# Nanobody recognition of a bacterial DUF4911 domain-containing protein

This site on a bacterial DUF4911 domain-containing protein posed a problem of mixed chemistry. Its largely helical surface placed aromatic and aliphatic side chains among acidic and basic ones, so a nanobody had to cover greasy patches while accommodating charges of both signs. All structures and binding effects described here were computed, not measured.

Target sequence: MNHQIPEKMTRMVFKVERKNINYIRNTLESYDGMALVRTLDPYKGLIEVYISPGCEKFIEELIEDLKNREGISFSKNDG

Starting nanobody: QWQLVESGGGLVQAGGSLRLSCTASGFTVSTNLMGWYRQTAGNEREWVAFIFSSGSLYYADSVKGRFTISRDNAKNTVYLQMNSLKPEDTAVYYCATRIYGYGGSLSWGQGTPVTVSS

Here is the predicted structure of the unmutated complex.
């Protein structure tokens, strides 16, 4: 347990459409632990994305692909 | 339907080099996220390298400086140049892509085995 605690993860919160929560989680978590997605409120579509150190650019680019190539809406902050 | 065909695997001595190829049909490599994973016996697949449609490149720490991912759009092919190979690189190497609308998960080829002897 103990040697893993010092790692600092970037946390982002988004509001997304409910219908896309599973797709977003599957997409973001497909890359060998680079990100973890937790659902804060499945009815309001609030999710947390935790990003491992050094993976921020990869995950941000993947989110941009979801937005720009697939038209999936992400509203940053509380929504 | 789509297809990914890997080739170029084989047996090589430690310190040697191999070049893996992944030729796609049914979609265009330049407009999709393409990458390589590898799997050793009894373990889960681990990512190795990715190239985004934008051209952005990403490498696992264990291969940085030794492996290079690239693509040839005219041949619809992605490459993994593997230099300074170590026995720890022994694995089945899989080409991978994210095809939009396929549940968000990666899609895989059949794999090409690489053995690095000491």
């Amino acid at each position: 347990m103990n040697h893993q605690i010092p790692e600092k993860m970037t946390r982002m919160v988004f509001k997304v459409e409910r219908k896309n929560i599973n797709y977003i989680r599957n997409t973001l978590e497909s890359y060998d632990g680079m990100a973890l997605v937790r659902t804060l409120d499945p009815y309001k579509g609030l999710i947390e994305v935790y990003i491992s150190p050094g993976c921020e650019k990869f995950i941000e680019e993947l989110i941009e692909d979801l937005k720009n190539r697939e038209g999936i809406s992400f509203s940053k902050n509380d929504g | 339907q789509w297809q990914l065909v890997e080739s170029g695997g084989g047996l090589v001595q430690a310190g040697g080099s191999l070049r893996l190829s992944c030729t796609a049909s049914g979609f265009t490599v330049s407009t999709n996220l393409m990458g390589w994973y590898r799997q050793t016996a009894g373990n889960e697949r681990e990512w190795v390298a990715f190239i985004f449609s934008s051209g952005s490149l990403y490498y696992a720490d264990s291969v940085k400086g030794r492996f290079t991912i690239s693509r040839d759009n005219a041949k619809n092919t992605v490459y993994l140049q593997m230099n300074s190979l170590k026995p720890e690189d022994t694995a089945v190497y899989y080409c991978a892509t994210r095809i939009y609308g396929y549940g968000g998960s990666l899609s895989w080829g059949q794999g090409t085995p690489v053995t690095v002897s000491s």

Residues are numbered sequentially along each chain, not by an antibody scheme. Each variant was made from, and compared with, the best binder up to that point, called the working design.

## CDR3 and the acidic patch

With lysine in place of Arg98, the binder was predicted to outperform the starting design, and the edit was kept. Like arginine, lysine hydrogen-bonded to target Tyr23, lay against Thr27 and formed a salt bridge with Glu70. Binder Tyr100 gained a hydrogen bond to target Asp65, so the smaller cation may have let the loop settle better.

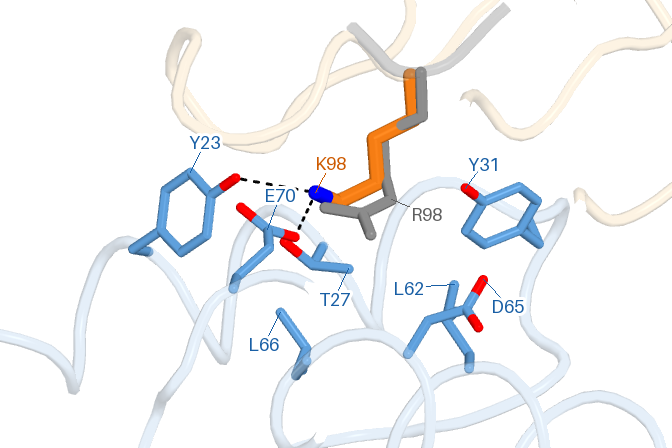
Lysine in place of Arg98, with the old side chain gray, the new one orange and target residues, including Tyr23, Thr27 and Glu70, blue. In every panel, a dashed line is a polar contact in that particular model; the text goes by what most predictions agree on, which may be fewer bonds.

## CDR2 and the aromatic patch

Leucine in place of Tyr58 likely disfavored complex formation and was dropped. Leucine still touched target Lys57 and Phe58 but had no hydroxyl to bond with Glu61. CDR3 also lost contacts, including the salt bridge to target Glu70, suggesting that the disturbance spread across the interface.

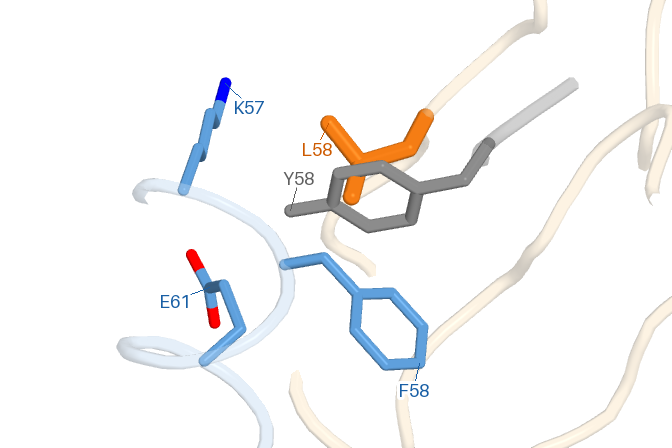
Leucine in place of Tyr58, beside target Lys57, Phe58 and Glu61.

When the binder carried glutamine in place of Ser53, its predicted affinity held about steady. Both side chains hydrogen-bonded to target Arg69, and the longer glutamine also rested against it. Neither this nor some new framework contacts brought an evident benefit, so serine stayed.

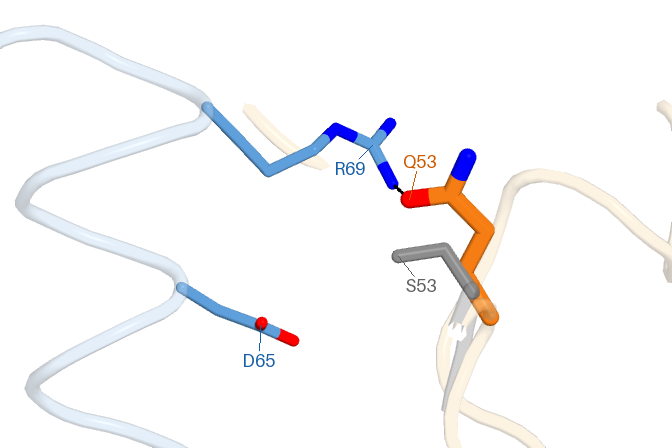
Glutamine in place of Ser53, near target Asp65 and Arg69.

The binder bearing tyrosine in place of Leu33, methionine in place of Tyr58 and methionine in place of Leu106 was predicted to stick far worse than the working design. Both leucines had touched target Tyr31, and the original tyrosine had bonded to target Glu61. The discarded variant could not be placed reliably on the target, leaving no new contacts to explain the loss.

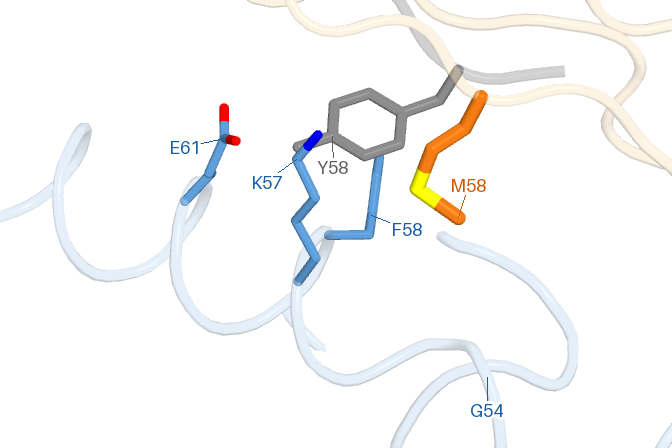
Methionine in place of Tyr58, with target Lys57, Phe58 and Glu61.

## Polar contacts across the loops

With valine in place of Lys98, the modelled binder plausibly bound worse, so lysine stayed. Valine leaned on target Tyr31 but gave up the hydrogen bond to Tyr23 and the salt bridge with Glu70. The position seemed to need the reach and charge that lysine and arginine shared.

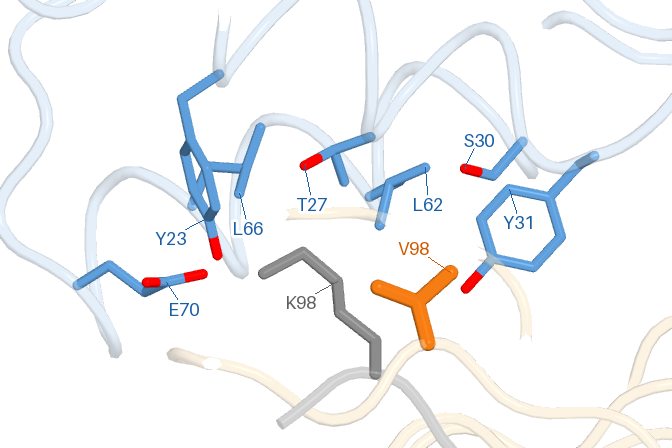
Valine in place of Lys98, among target Tyr23, Thr27, Tyr31 and Glu70.

Judged against the working design, the variant with asparagine in place of Leu33, lysine in place of Ser54 and asparagine in place of Gly103 had a firmer predicted hold. Binder position 33 traded packing against target Tyr31 for a hydrogen bond to Asp65. Binder Lys54 replaced a hydrogen bond to target Glu61 with packing and a salt bridge, while the backbone at position 103 remained bonded to target Asn26. Better pairing with the acids may explain the gain, though no edit could take sole credit. All three were carried forward.

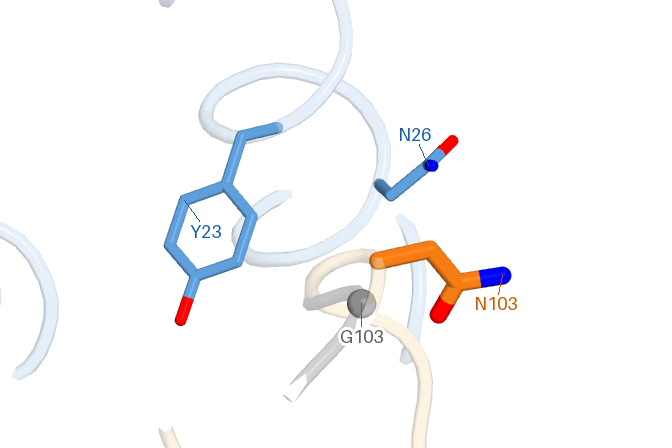
Asparagine in place of Gly103, beside target Tyr23 and Asn26.

With glycine in place of Ser56, phenylalanine in place of Gly104 and glutamine in place of Leu106, the binder was predicted to underperform the working design by a wide margin. The edited positions lost, respectively, a hydrogen bond to target Glu61, a backbone bond to Thr27 and steady packing against the target. Binder Lys98 also let go of target Thr27 and Glu70. A bulky ring replacing glycine may have displaced CDR3, but the edits were not tested separately, and none was kept.

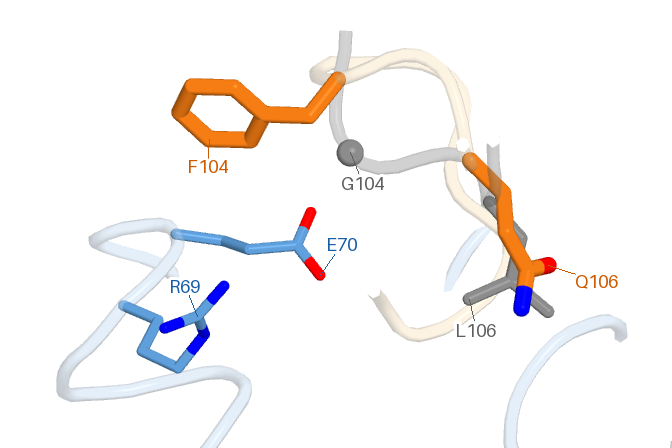
Phenylalanine in place of Gly104 and glutamine in place of Leu106, with target Arg69 and Glu70 and the old binder laid onto the new pose.

Combining serine in place of Lys54, arginine in place of Lys98 and arginine in place of Tyr100 likely disfavored complex formation, and the set was dropped. Serine reduced the salt bridge with target Glu61 to a hydrogen bond. Binder Arg98 paired with target Asp65 and Glu70 but approached the like charge of Arg69, while binder Arg100 lost tyrosine's bond to target Asp65 and only grazed the surface. Each edit's share of the loss was unclear.

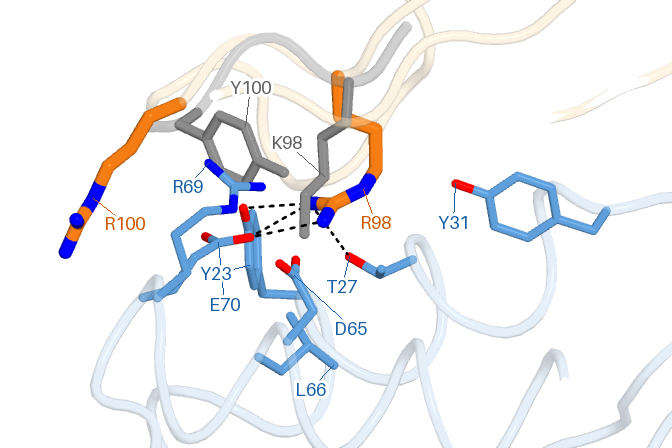
Arginine in place of both Lys98 and Tyr100, with target Tyr23, Thr27, Asp65, Arg69 and Glu70.

When the binder carried tyrosine in place of Lys54, its predicted affinity fell. Lysine had lain along target Glu61 and paired with its charge, whereas tyrosine found no lasting partner. A flexible cation seemed better suited to this acid, and lysine remained.

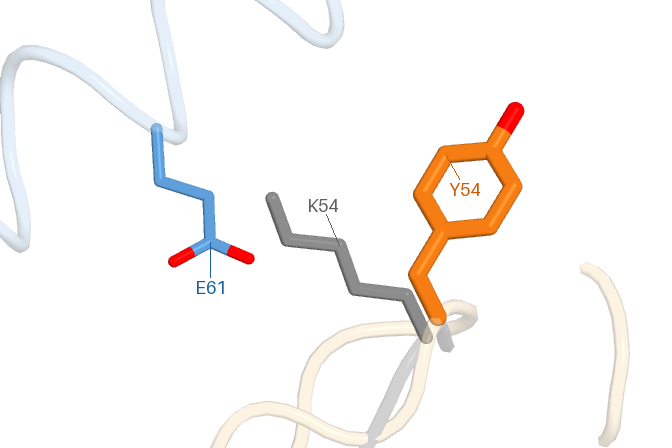
Tyrosine in place of Lys54, near target Glu61.

The binder bearing serine in place of Asn103 was expected to stick about as well as the working design, which kept asparagine. The hydrogen bond to target Asn26 persisted. It came from the binder's backbone, which probably explains why either small polar side chain served.

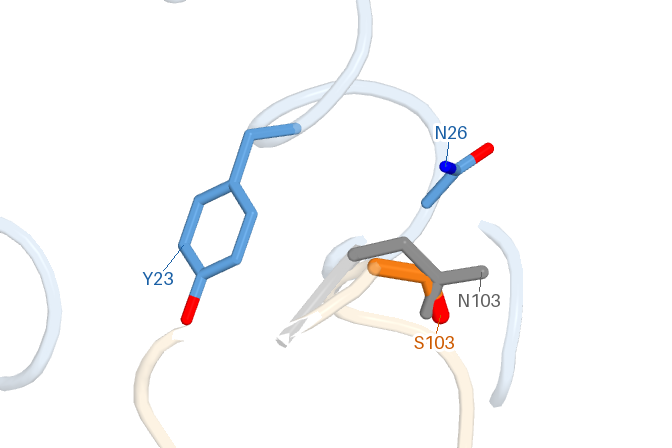
Serine in place of Asn103, beside target Tyr23 and Asn26.

## The aromatic side chains of CDR2 and CDR3

With tyrosine in place of Phe52, the modelled binder plausibly bound far worse, and phenylalanine stayed. The ring still covered target Phe58, Glu61 and Leu62 and added a hydrogen bond to the Phe58 backbone, while binder Lys98 lost its bond to target Thr27. These contacts hardly explained so large a drop, though stripping water from a hydroxyl in a greasy patch may have been costly.

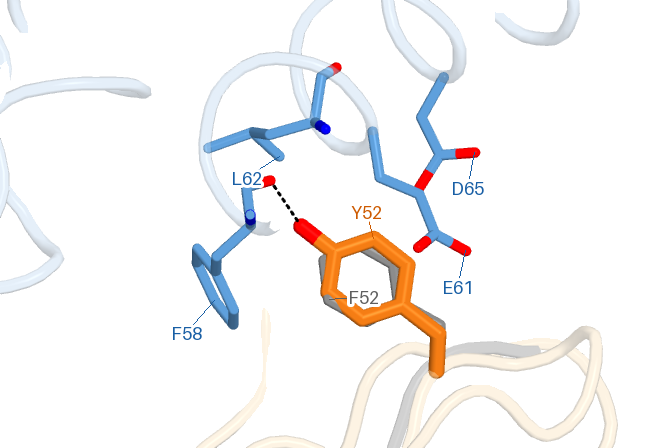
Tyrosine in place of Phe52, with target Phe58, Glu61, Leu62 and Asp65.

Compared with the working design, the variant with asparagine in place of Tyr58, methionine in place of Tyr102 and phenylalanine in place of Asn103 had a looser computed hold and was set aside. It sat differently on the target, and the edited positions lost their bonds to target Glu61 and Asn26. Methionine and phenylalanine instead gathered around target Leu36, suggesting that the greasier loop favored another surface.

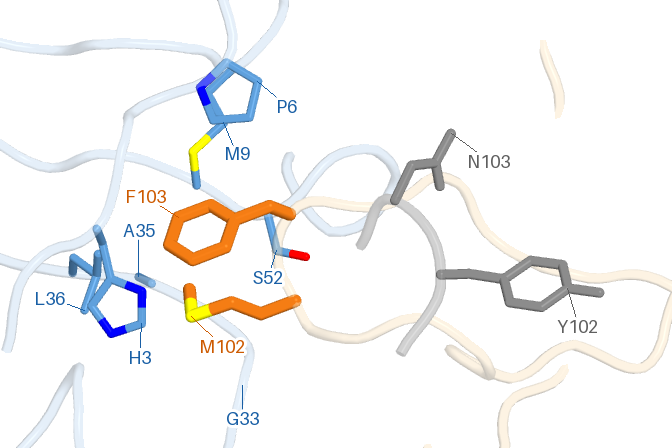
Methionine in place of Tyr102 and phenylalanine in place of Asn103, with target Met9, Ala35, Leu36 and Ser52 and the old binder laid onto the new pose.

With arginine in place of Tyr58, the binder was predicted to fall far short of the working design, and the edit was dropped. Tyrosine had rested against target Lys57, Phe58 and Glu61 while bonding to the last. Arginine might in principle have paired with that acid, but no dependable binding arrangement emerged.

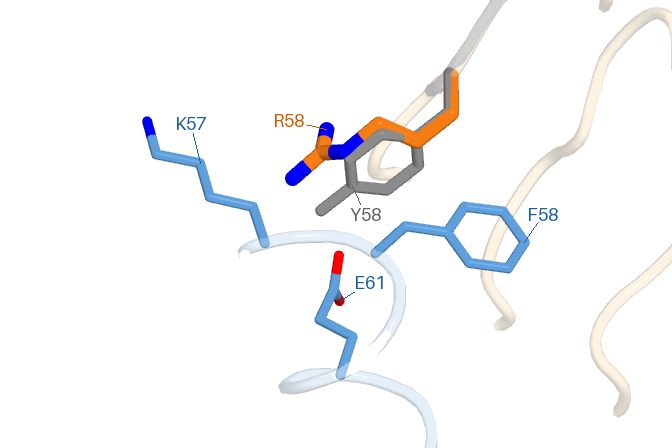
Arginine in place of Tyr58, laid onto the earlier design's pose beside target Lys57, Phe58 and Glu61.

Together, leucine in place of Asn33, arginine in place of Tyr100 and glycine in place of Asn103 likely disfavored complex formation strongly, and the variant was discarded. Leucine met target Tyr31 and Phe58, and arginine sat against target Arg69 and Glu70, but neither kept its predecessor's bond to Asp65. Glycine preserved the backbone bond to target Asn26, although CDR3 lost its hydrogen bonds to Thr27. The combined loss of polar contacts may have been responsible.

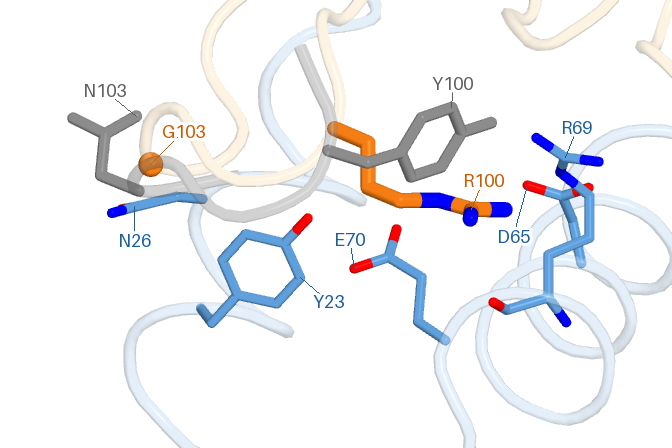
Arginine in place of Tyr100 and glycine in place of Asn103, with target Asn26, Asp65, Arg69 and Glu70.

When the binder carried lysine in place of Tyr58, its predicted affinity fell sharply, so tyrosine stayed. As with arginine, the complex was too uncertain for contacts to be read. A flexible cation presumably could not replace the ring and hydroxyl, and target Lys57 may have repelled it.

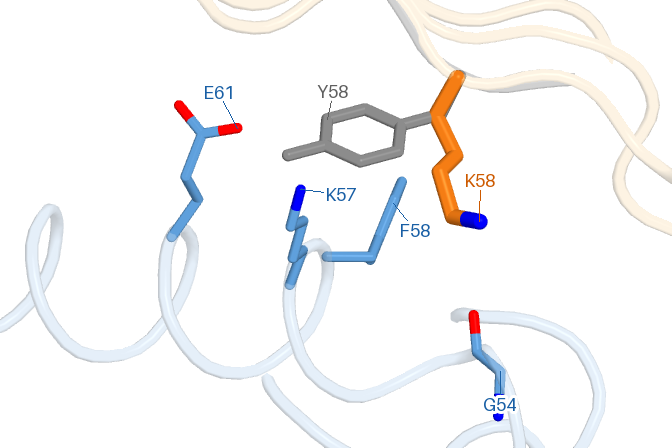
Lysine in place of Tyr58, laid onto the earlier design's pose beside target Lys57, Phe58 and Glu61.

The binder bearing arginine in place of Tyr100 as its only edit was predicted to stick better than the working design, and the edit was kept. The contacts did not explain this. Arginine gave up tyrosine's packing and its bond to target Asp65, and lay near the like charge of Arg69. Elsewhere, binder Phe52 gained contact with target Asp65, while binder Gly104 lost its bond to target Thr27. The earlier losses involving this arginine therefore seemed to depend on the accompanying edits.

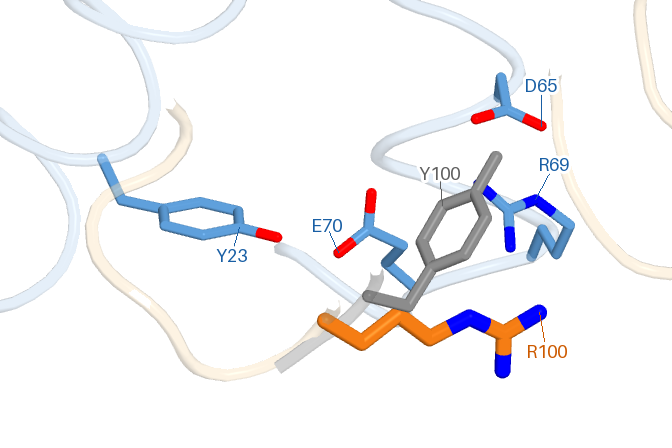
Arginine in place of Tyr100, with target Tyr23, Asp65, Arg69 and Glu70.

## The interface as a whole

The best design carried Asn33, Lys54, Lys98, Arg100 and Asn103. It was predicted to bind far better than the starting nanobody, with moderate confidence in the modelled interface.

Final sequence: QWQLVESGGGLVQAGGSLRLSCTASGFTVSTNNMGWYRQTAGNEREWVAFIFSKGSLYYADSVKGRFTISRDNAKNTVYLQMNSLKPEDTAVYYCATKIRGYNGSLSWGQGTPVTVSS

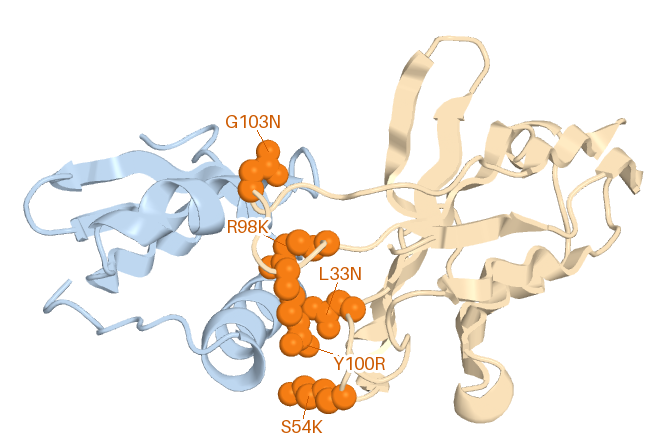
The final complex, with the target pale blue, the binder pale orange and side chains that differ from the start as orange spheres.

The predictions favored an aromatic core of binder Phe50, Phe52 and Tyr58 around target Phe58, bordered by partners for the acids. Binder Lys54, Ser56 and Tyr58 met target Glu61, binder Asn33 met target Asp65, and a long cation at binder position 98, preferably lysine, reached target Glu70. Binder position 103 accepted asparagine or serine, and arginine was favored at 100 when the other polar partners were intact. The predictions argued against replacing binder Tyr58, adding a hydroxyl to Phe52, or removing the charge at 54 or 98. Bulky hydrophobic residues at 103 and 104 also looked unfavorable, though they were tried only alongside other edits.